Interviewer: The target is a PAS domain-containing protein from the Asgard group: MTIEPLLKALDEMKTDFLAHMLDTLPVEFSVIDADDNVLFWNKHGVRIFKRGPGVIGRNVRMCHPSESIDKVEKVLKQLKSGERDQIDFWLDLPEDDTPRKLLIRYLAIRDEEGNYLGTLEVTINLTPLQKISGENRLGDF

The starting minibinder is: QDYTPEDRQRALDVFFFGLAPYDPDDPDEDGPDDPDSPYYQTPDARFERFLPRFIRKLNRQRQ

Computed backbone of the complex, before any changes:
């Protein structure tokens, strides 16, 4: 199946519905285009990593301190070249209560021919997921 | 606040992912990322404001 029926379905969605749908996803994310400009981020309730509307349309390098630019370039180079399709980082974010363990995923967005279209950044709070054990099946909710 | 070069690098790594973690107790959090705002701060300036707050949280975790 080609992507054409899905594109038509997307085109028929109201923008307000799509925005709420993206905010309902169980992750926060940001997107940059192939020219490294910030395209979009979902609100996702209270974000772990704050975003403001003023960053939309800006080159991602304008969002980083000068000391971090070499790392920005390294991430972008690996994704754009196809050396990697995904780069993961994880760390403990200190909090007033218990630290949160975060997973940050950078994923290359590519078309069907493999051309680089941009980068998706996803942030996941692993702390509650690390506490899952056993099963919670349909018969018990 | 006393901190090591490793602590500073840890703060830079956290800041890399999102300009700064959201801090609901900082009244300036909602304004500085719009360059057309009179309260705009550059990313370097925002990091220097973030760093002491990050170090305080890190030190409390160590106690």
């Amino acid at each position: 199946m080609t992507i054409e029926p899905l594109l038509k379905a997307l085109d028929e969605m109201k923008t307000d519905f799509l925005a709420h749908m993206l905010d309902t996803l169980p992750v926060e994310f940001s997107v940059i285009d192939a020219d490294d400009n910030v395209l979009f981020w979902n609100k996702h309730g209270v974000r772990i990593f704050k975003r403001g509307p003023g960053v939309i349309g800006r080159n991602v390098r304008m969002c980083h301190p000068s000391e971090s630019i070499d790392k920005v370039e390294k991430v972008l180079k690996q994704l754009k070249s196809g050396e990697r399709d995904q780069i993961d980082f994880w760390l403990d974010l200190p909090e007033d209560d218990t630290p949160r363990k975060l997973l940050i995923r950078y994923l290359a967005i590519r078309d069907e021919e493999g051309n680089y279209l941009g980068t998706l950044e996803v942030t996941i709070n692993l702390t509650p997921l690390q506490k899952i054990s056993g099963e919670n099946r349909l018969g018990d909710f | 606040q006393d901190y090591t070069p490793e602590d500073r690098q840890r703060a830079l790594d956290v800041f890399f992912f999102g300009l700064a973690p959201y801090d609901p107790d900082d009244p300036d959090e909602d304004g500085p990322d719009d360059p057309d705002s009179p309260y705009y701060q550059t990313p370097d300036a925002r990091f220097e404001r973030f760093l002491p707050r990050f170090i305080r949280k890190l030190n409390r975790q160590r106690q």

Designer: Every structure and outcome here is a computed prediction, not a measurement.

Interviewer: How does F16L/L58M affect the favourability of binding?

Designer: It is predicted to go down. In binder helix 1, Phe16 lies against target His64, Ser68, Lys71, Val72 and Tyr106; leucine trades these for Phe49. Binder Met58, in helix 2, gains contact with target Pro94. The missing ring is the likelier cause, though neither edit is isolated.

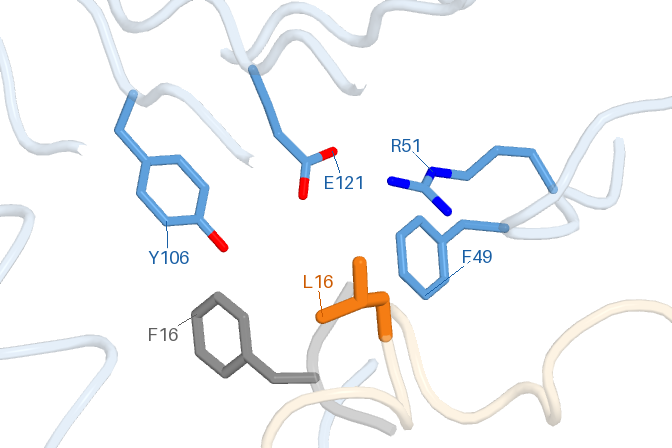
F16L, with the old binder overlaid on the new pose, shows the old side chain in gray, the new in orange, and target Phe49, Arg51, Tyr106 and Glu121 in blue. Here and below, any dashes link polar atoms that lie close in one sampled model; the text counts only contacts that most of the models share.

Interviewer: How would you classify the effect of R8A/Y40A?

Designer: Predicted binding is greatly decreased. The alanines remove binder Arg8's salt bridge from helix 1 to target Glu67, and a loop tyrosine that grazes target Met62. This candidate cannot be placed reliably, so any explanation is tentative.

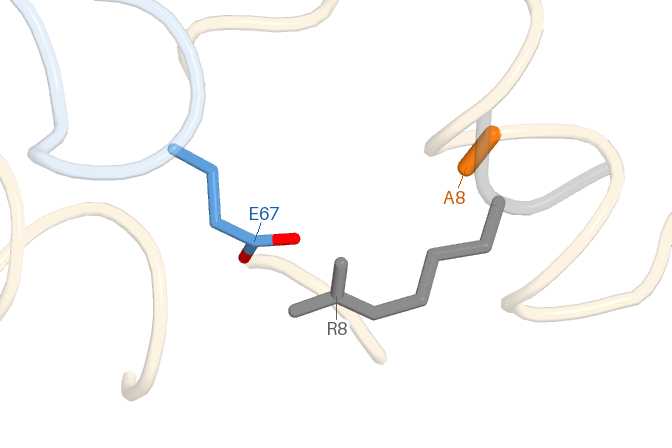
R8A is overlaid on the earlier pose, beside target Glu67.

Interviewer: Is E29N/D30E worse at binding than the reference, our best design so far?

Designer: No, it is predicted to be about equivalent. Binder position 29 only brushes target Lys50 either way, and position 30 makes no lasting contact, which may explain this loop's tolerance. The reference stays.

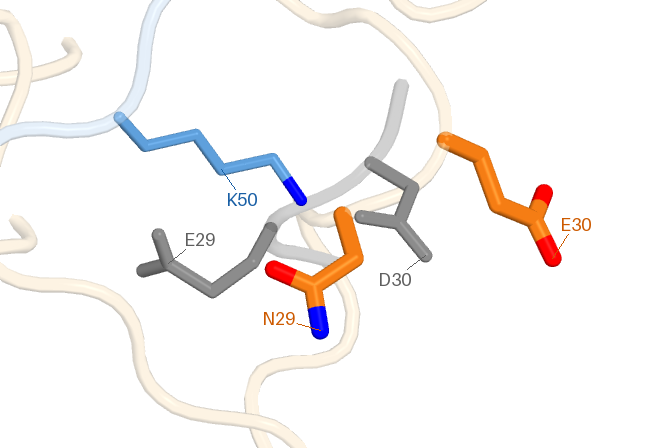
E29N/D30E is shown with target Lys50.

Interviewer: How does L12I/F16Y alter recognition of the target?

Designer: Modelled recognition worsens. In binder helix 1, Ile12 keeps target Glu67 and adds Ser68, while binder Tyr16 loses target Ser68 and Lys71. The added hydroxyl may fit poorly, but either edit could be responsible.

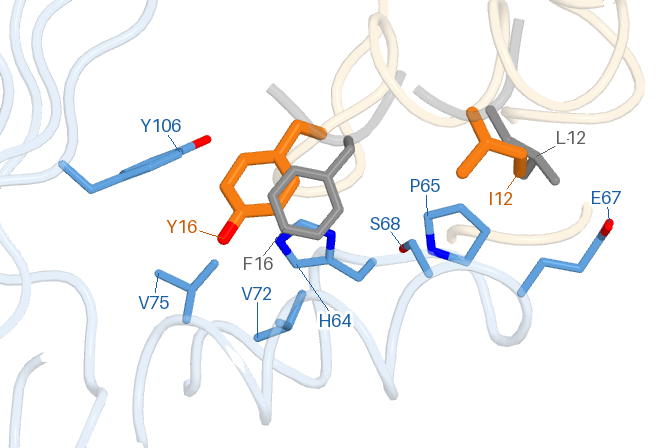
L12I/F16Y is shown with target His64, Glu67, Ser68, Val72 and Tyr106.

Interviewer: What does F17L/P35A do to the favourability of binding?

Designer: It is expected to fall. Binder Phe17, in helix 1, occupies a hydrophobic patch of target Phe49, Phe89, Leu91, Ile104 and Tyr106. Leucine loses Leu91 and Tyr106, probably filling it less well. In the binder loop, Ala35 also gives up proline's contact with target Arg58.

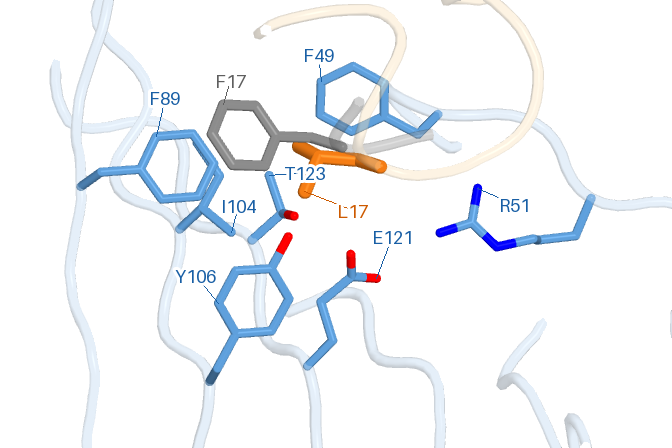
F17L is shown with target Phe49, Phe89, Ile104, Tyr106 and Glu121.

Interviewer: Is binding increased, decreased or unchanged by G18Q?

Designer: Increased, by prediction. Glycine in binder helix 1 hardly reaches the target, whereas glutamine rests on target Phe49 and hydrogen-bonds through its backbone to target Arg51. Binder Asp33 also gains a salt bridge with target Arg58. Replacing flexible glycine may steady the helix too. This candidate becomes the reference.

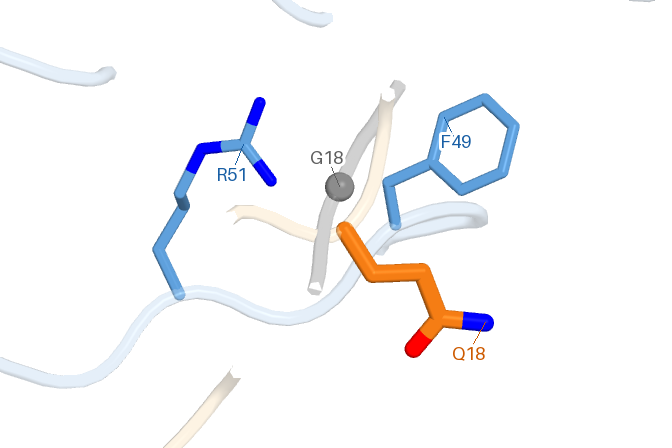
G18Q is shown with target Phe49 and Arg51.

Interviewer: Is R10Y/L19Y worse at binding than that reference?

Designer: No, it is predicted to be better. In binder helix 1, Arg10 only skims target Asp92; tyrosine hydrogen-bonds to that residue's backbone and meets target Pro94. In the binder loop, Leu19 touches target Arg51, Cys63 and His64. Tyrosine leaves His64 but adds target Val38, Val60 and Glu121, hydrogen-bonding to the last. A ring with a polar tip seems suited to this mixed surface, though the credit cannot be divided. Both edits join G18Q in the reference.

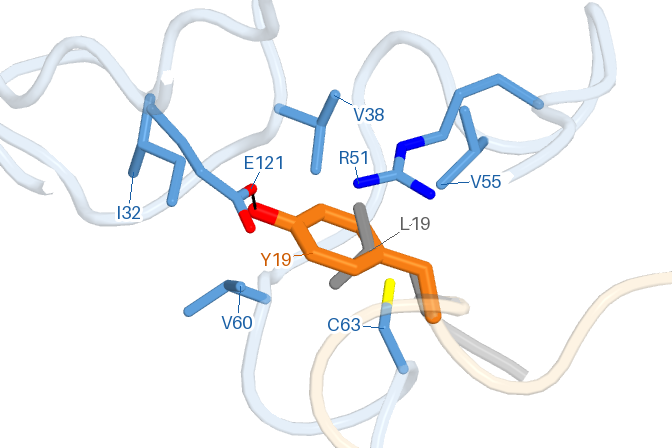
L19Y is shown with target Val38, Arg51, Val60, Cys63 and Glu121.

Interviewer: How does L12Y/A20Q change recognition?

Designer: It worsens sharply in the prediction. Binder Tyr12 hydrogen-bonds to target Glu67, but binder Arg8 loses its salt bridge there. In the binder loop, Ala20's backbone hydrogen bond with target Cys63 disappears as glutamine meets target Lys50 instead. Extra bulk may disturb both sites.

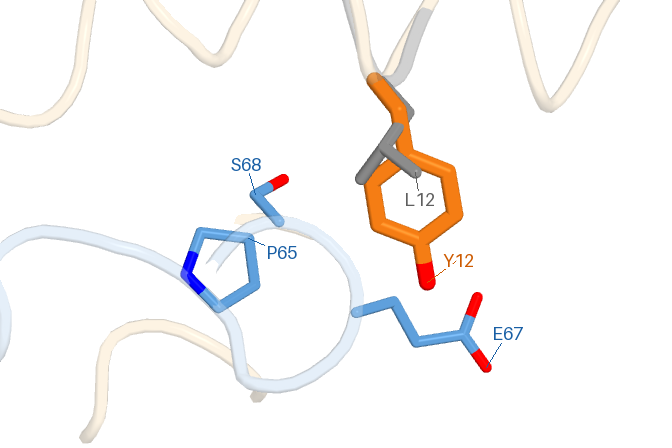
L12Y is shown with target Pro65, Glu67 and Ser68.

Interviewer: How is the favourability of binding affected by Q18W/P43V?

Designer: It is computed to drop steeply. Binder Trp18 touches target Phe49 as glutamine does, gaining no partner for its size. In binder helix 2, Pro43 sits against target Cys63, His64 and Pro65, and valine loses Cys63. Either edit might unsettle the fit.

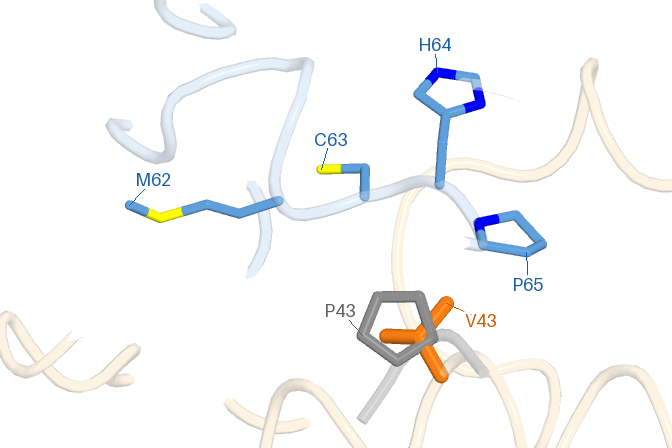
P43V is shown with target Cys63, His64 and Pro65.

Interviewer: How would you classify L12H/K57M?

Designer: Predicted binding is greatly decreased. Binder His12 adds a hydrogen bond to target Ser68. In binder helix 2, Met57 keeps target Pro94 and Glu95 and adds Asp96, but lacks lysine's positive charge beside those acids. That may matter, as may packing lost elsewhere, but the contacts don't explain so large a drop.

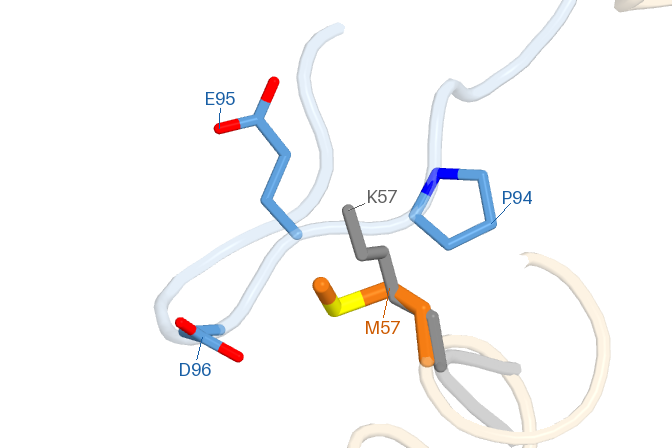
K57M is shown with target Pro94, Glu95 and Asp96.

Interviewer: Does Q61M bind worse than the reference?

Designer: No, it is modelled as roughly equivalent. Near the end of binder helix 2, methionine keeps glutamine's packing against target Pro94 and Pro99 but loses the hydrogen bond to the backbone of target Glu95. That bond appears dispensable. The reference keeps Gln61.

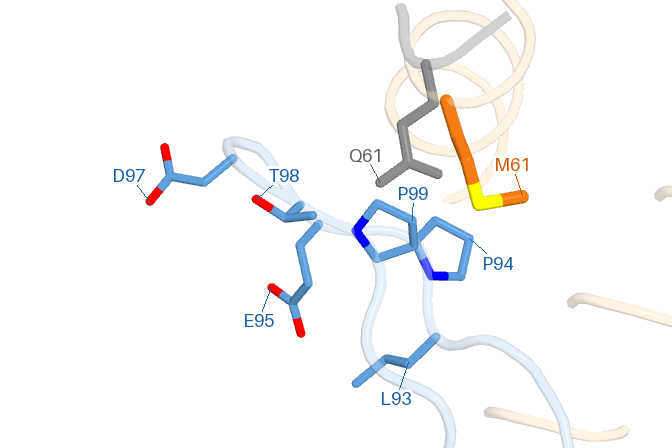
Q61M is shown with target Pro94, Glu95 and Pro99.

Interviewer: What happens to recognition with L12Q/D44E?

Designer: It is predicted to worsen. Binder Gln12 swaps packing against target Glu67 for a hydrogen bond. In binder helix 2, Glu44 retains aspartate's hydrogen bonds to target Ser66 but no longer nestles against it. Looser packing at either site could be the cost.

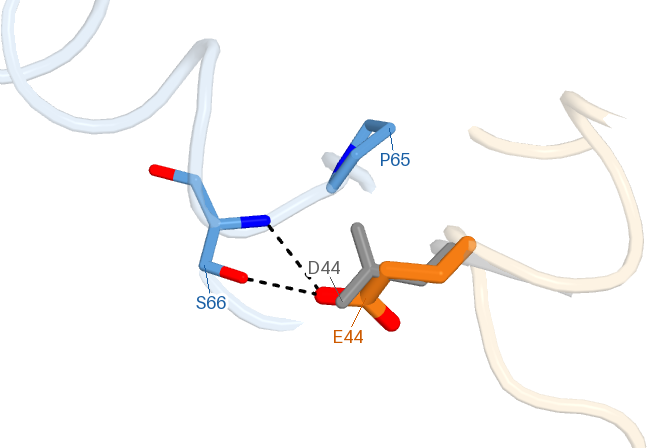
D44E is shown with target Pro65 and Ser66.

Interviewer: How does L58F affect the favourability of binding?

Designer: It goes down in the prediction. Phenylalanine reaches target Pro94, which leucine only grazes. However, binder Tyr10 loses that same proline, binder Val14 loses target Leu93, and binder Tyr19 loses its hydrogen bond to target Glu121. The larger side chain apparently displaces more useful contacts.

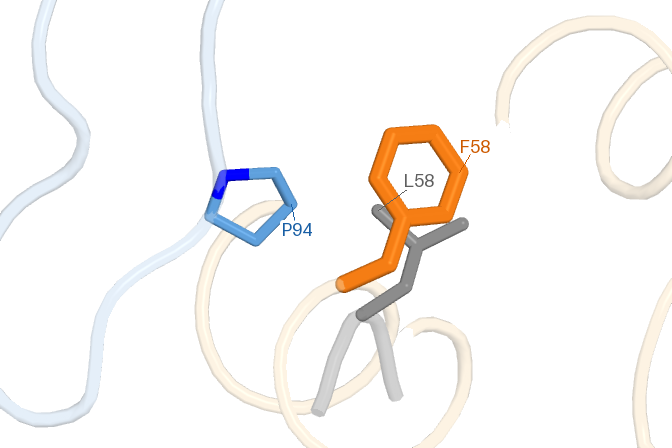
L58F is shown with target Pro94.

Interviewer: Does F17M/L58Y leave binding increased, decreased or unchanged?

Designer: Decreased, as modelled. Binder Met17 loses target Leu91 and Tyr106, just as leucine does. Binder Tyr58 meets target Pro94 while binder Tyr10 again loses it. Both echo earlier candidates, so both may contribute.

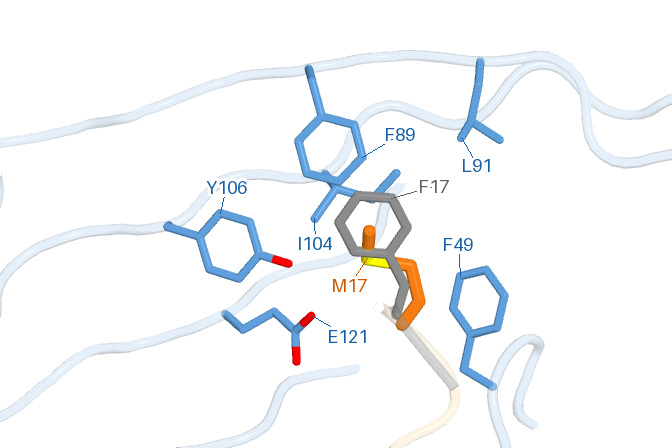
F17M is shown with target Phe49, Phe89, Leu91, Ile104 and Tyr106.

Interviewer: Is P35L worse at binding than the reference?

Designer: No, it is expected to be about the same. Leucine in the binder loop keeps target Arg58 and loses Met62, suggesting that proline's second contact adds little. The edit is not carried forward.

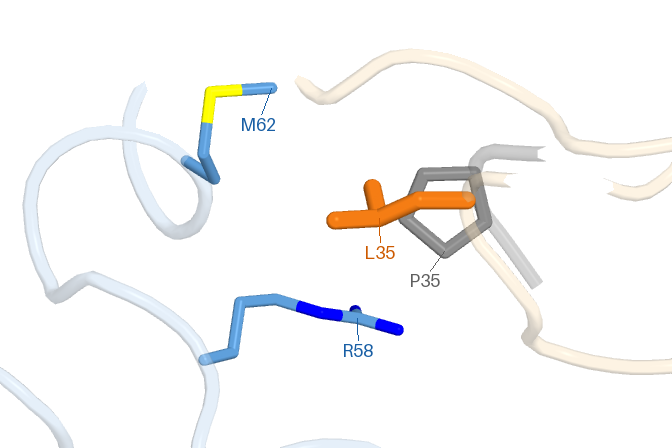
P35L is shown with target Arg58 and Met62.

Interviewer: How does Q18R/D44E alter recognition?

Designer: Computed recognition worsens. Binder Arg18 keeps target Phe49 and adds a backbone hydrogen bond to target Arg51. Binder Glu44 loses packing and one hydrogen bond with target Ser66. The longer acid may fit poorly, though its effect is not isolated.

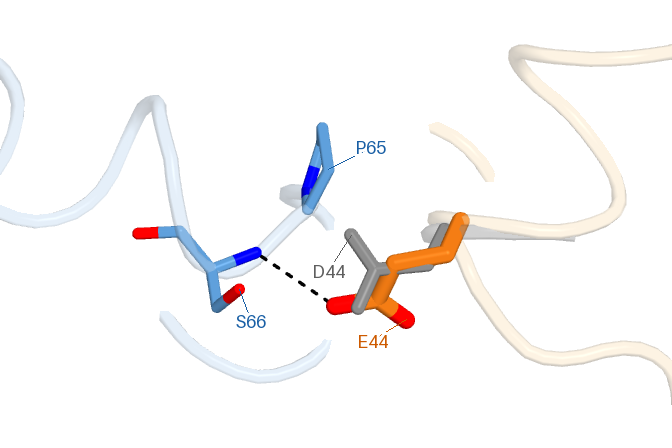
D44E is shown beside target Pro65 and Ser66.

Interviewer: What does D33E/F47Y do to the favourability of binding?

Designer: It is predicted to fall. In the binder loop, Asp33 holds target Arg58 through a salt bridge and a backbone hydrogen bond; glutamate loses both and lies against target Val55. Binder position 47, in helix 2, touches target Pro65 with either ring, so the lost pairing seems the likelier cause.

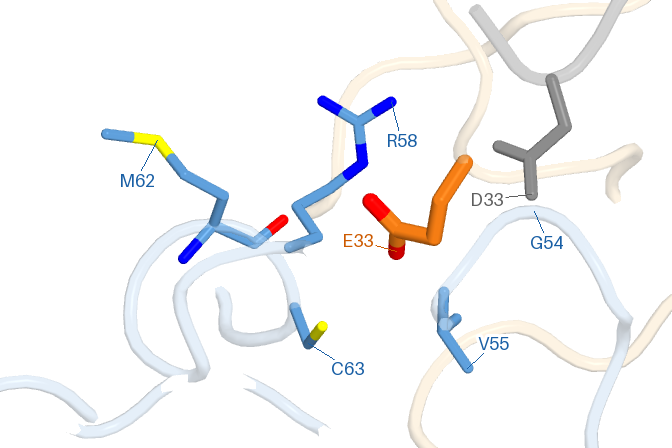
D33E is shown with target Val55, Arg58 and Met62.

Interviewer: How would you classify Y19L/D44E?

Designer: Predicted binding is decreased. Binder Leu19 regains target His64 but gives up Val38, Val60 and the hydrogen bond to Glu121. Binder Glu44 again loses a hydrogen bond to target Ser66. This fits a useful role for the tyrosine without proving it.

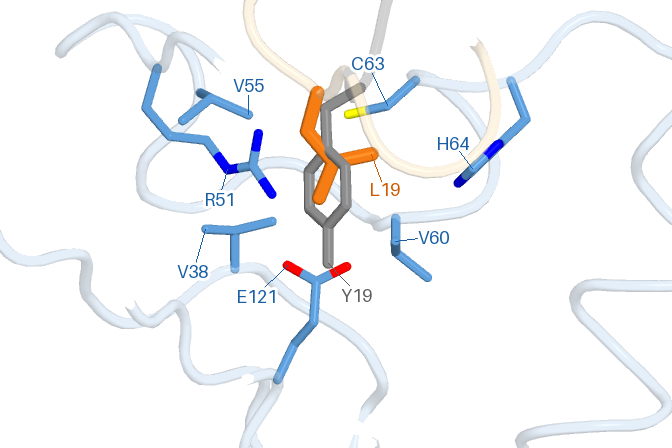
Y19L is shown with target Val38, Arg51, Val60, His64 and Glu121.

Interviewer: Which design is best overall?

Designer: The one carrying R10Y/G18Q/L19Y, predicted to bind far better than the start, with a confidently modelled interface: QDYTPEDRQYALDVFFFQYAPYDPDDPDEDGPDDPDSPYYQTPDARFERFLPRFIRKLNRQRQ

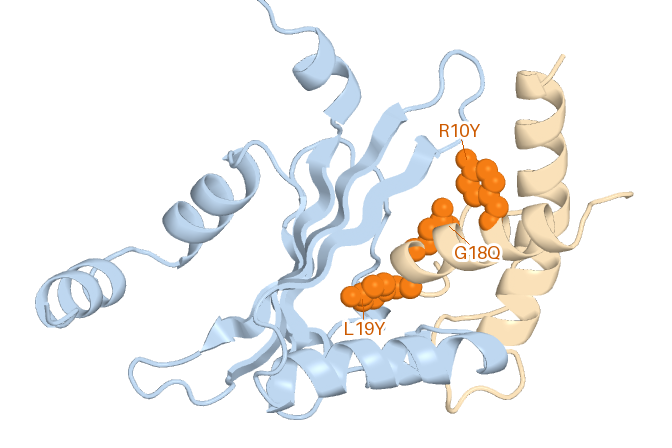
The whole complex shows the target in pale blue and the binder in pale orange, with R10Y/G18Q/L19Y as orange spheres.

Interviewer: What does this target want from a binder?

Designer: The predictions favour an aromatic core: binder Phe16 against target His64 and Val72, binder Phe17 in the hydrophobic patch around target Phe89, and binder Tyr19 reaching target Glu121. Nearby, they favour glutamine over glycine at binder position 18, the only gain isolated to one edit, and binder Tyr10 beside target Asp92 and Pro94.

Around that core, they favour keeping the polar pairings: binder Arg8 with target Glu67, binder Asp33 with target Arg58, and binder Asp44 with target Ser66. Binder Leu12, Ala20, Pro43 and Lys57 also seem best retained, although all this evidence comes from paired edits. Binder positions 29, 30, 35 and 61 tolerate the replacements tried.

They argue against aliphatic side chains at binder positions 16 and 17, longer acids at 33 and 44, and a ring at 58, where one new contact comes at the expense of several existing ones.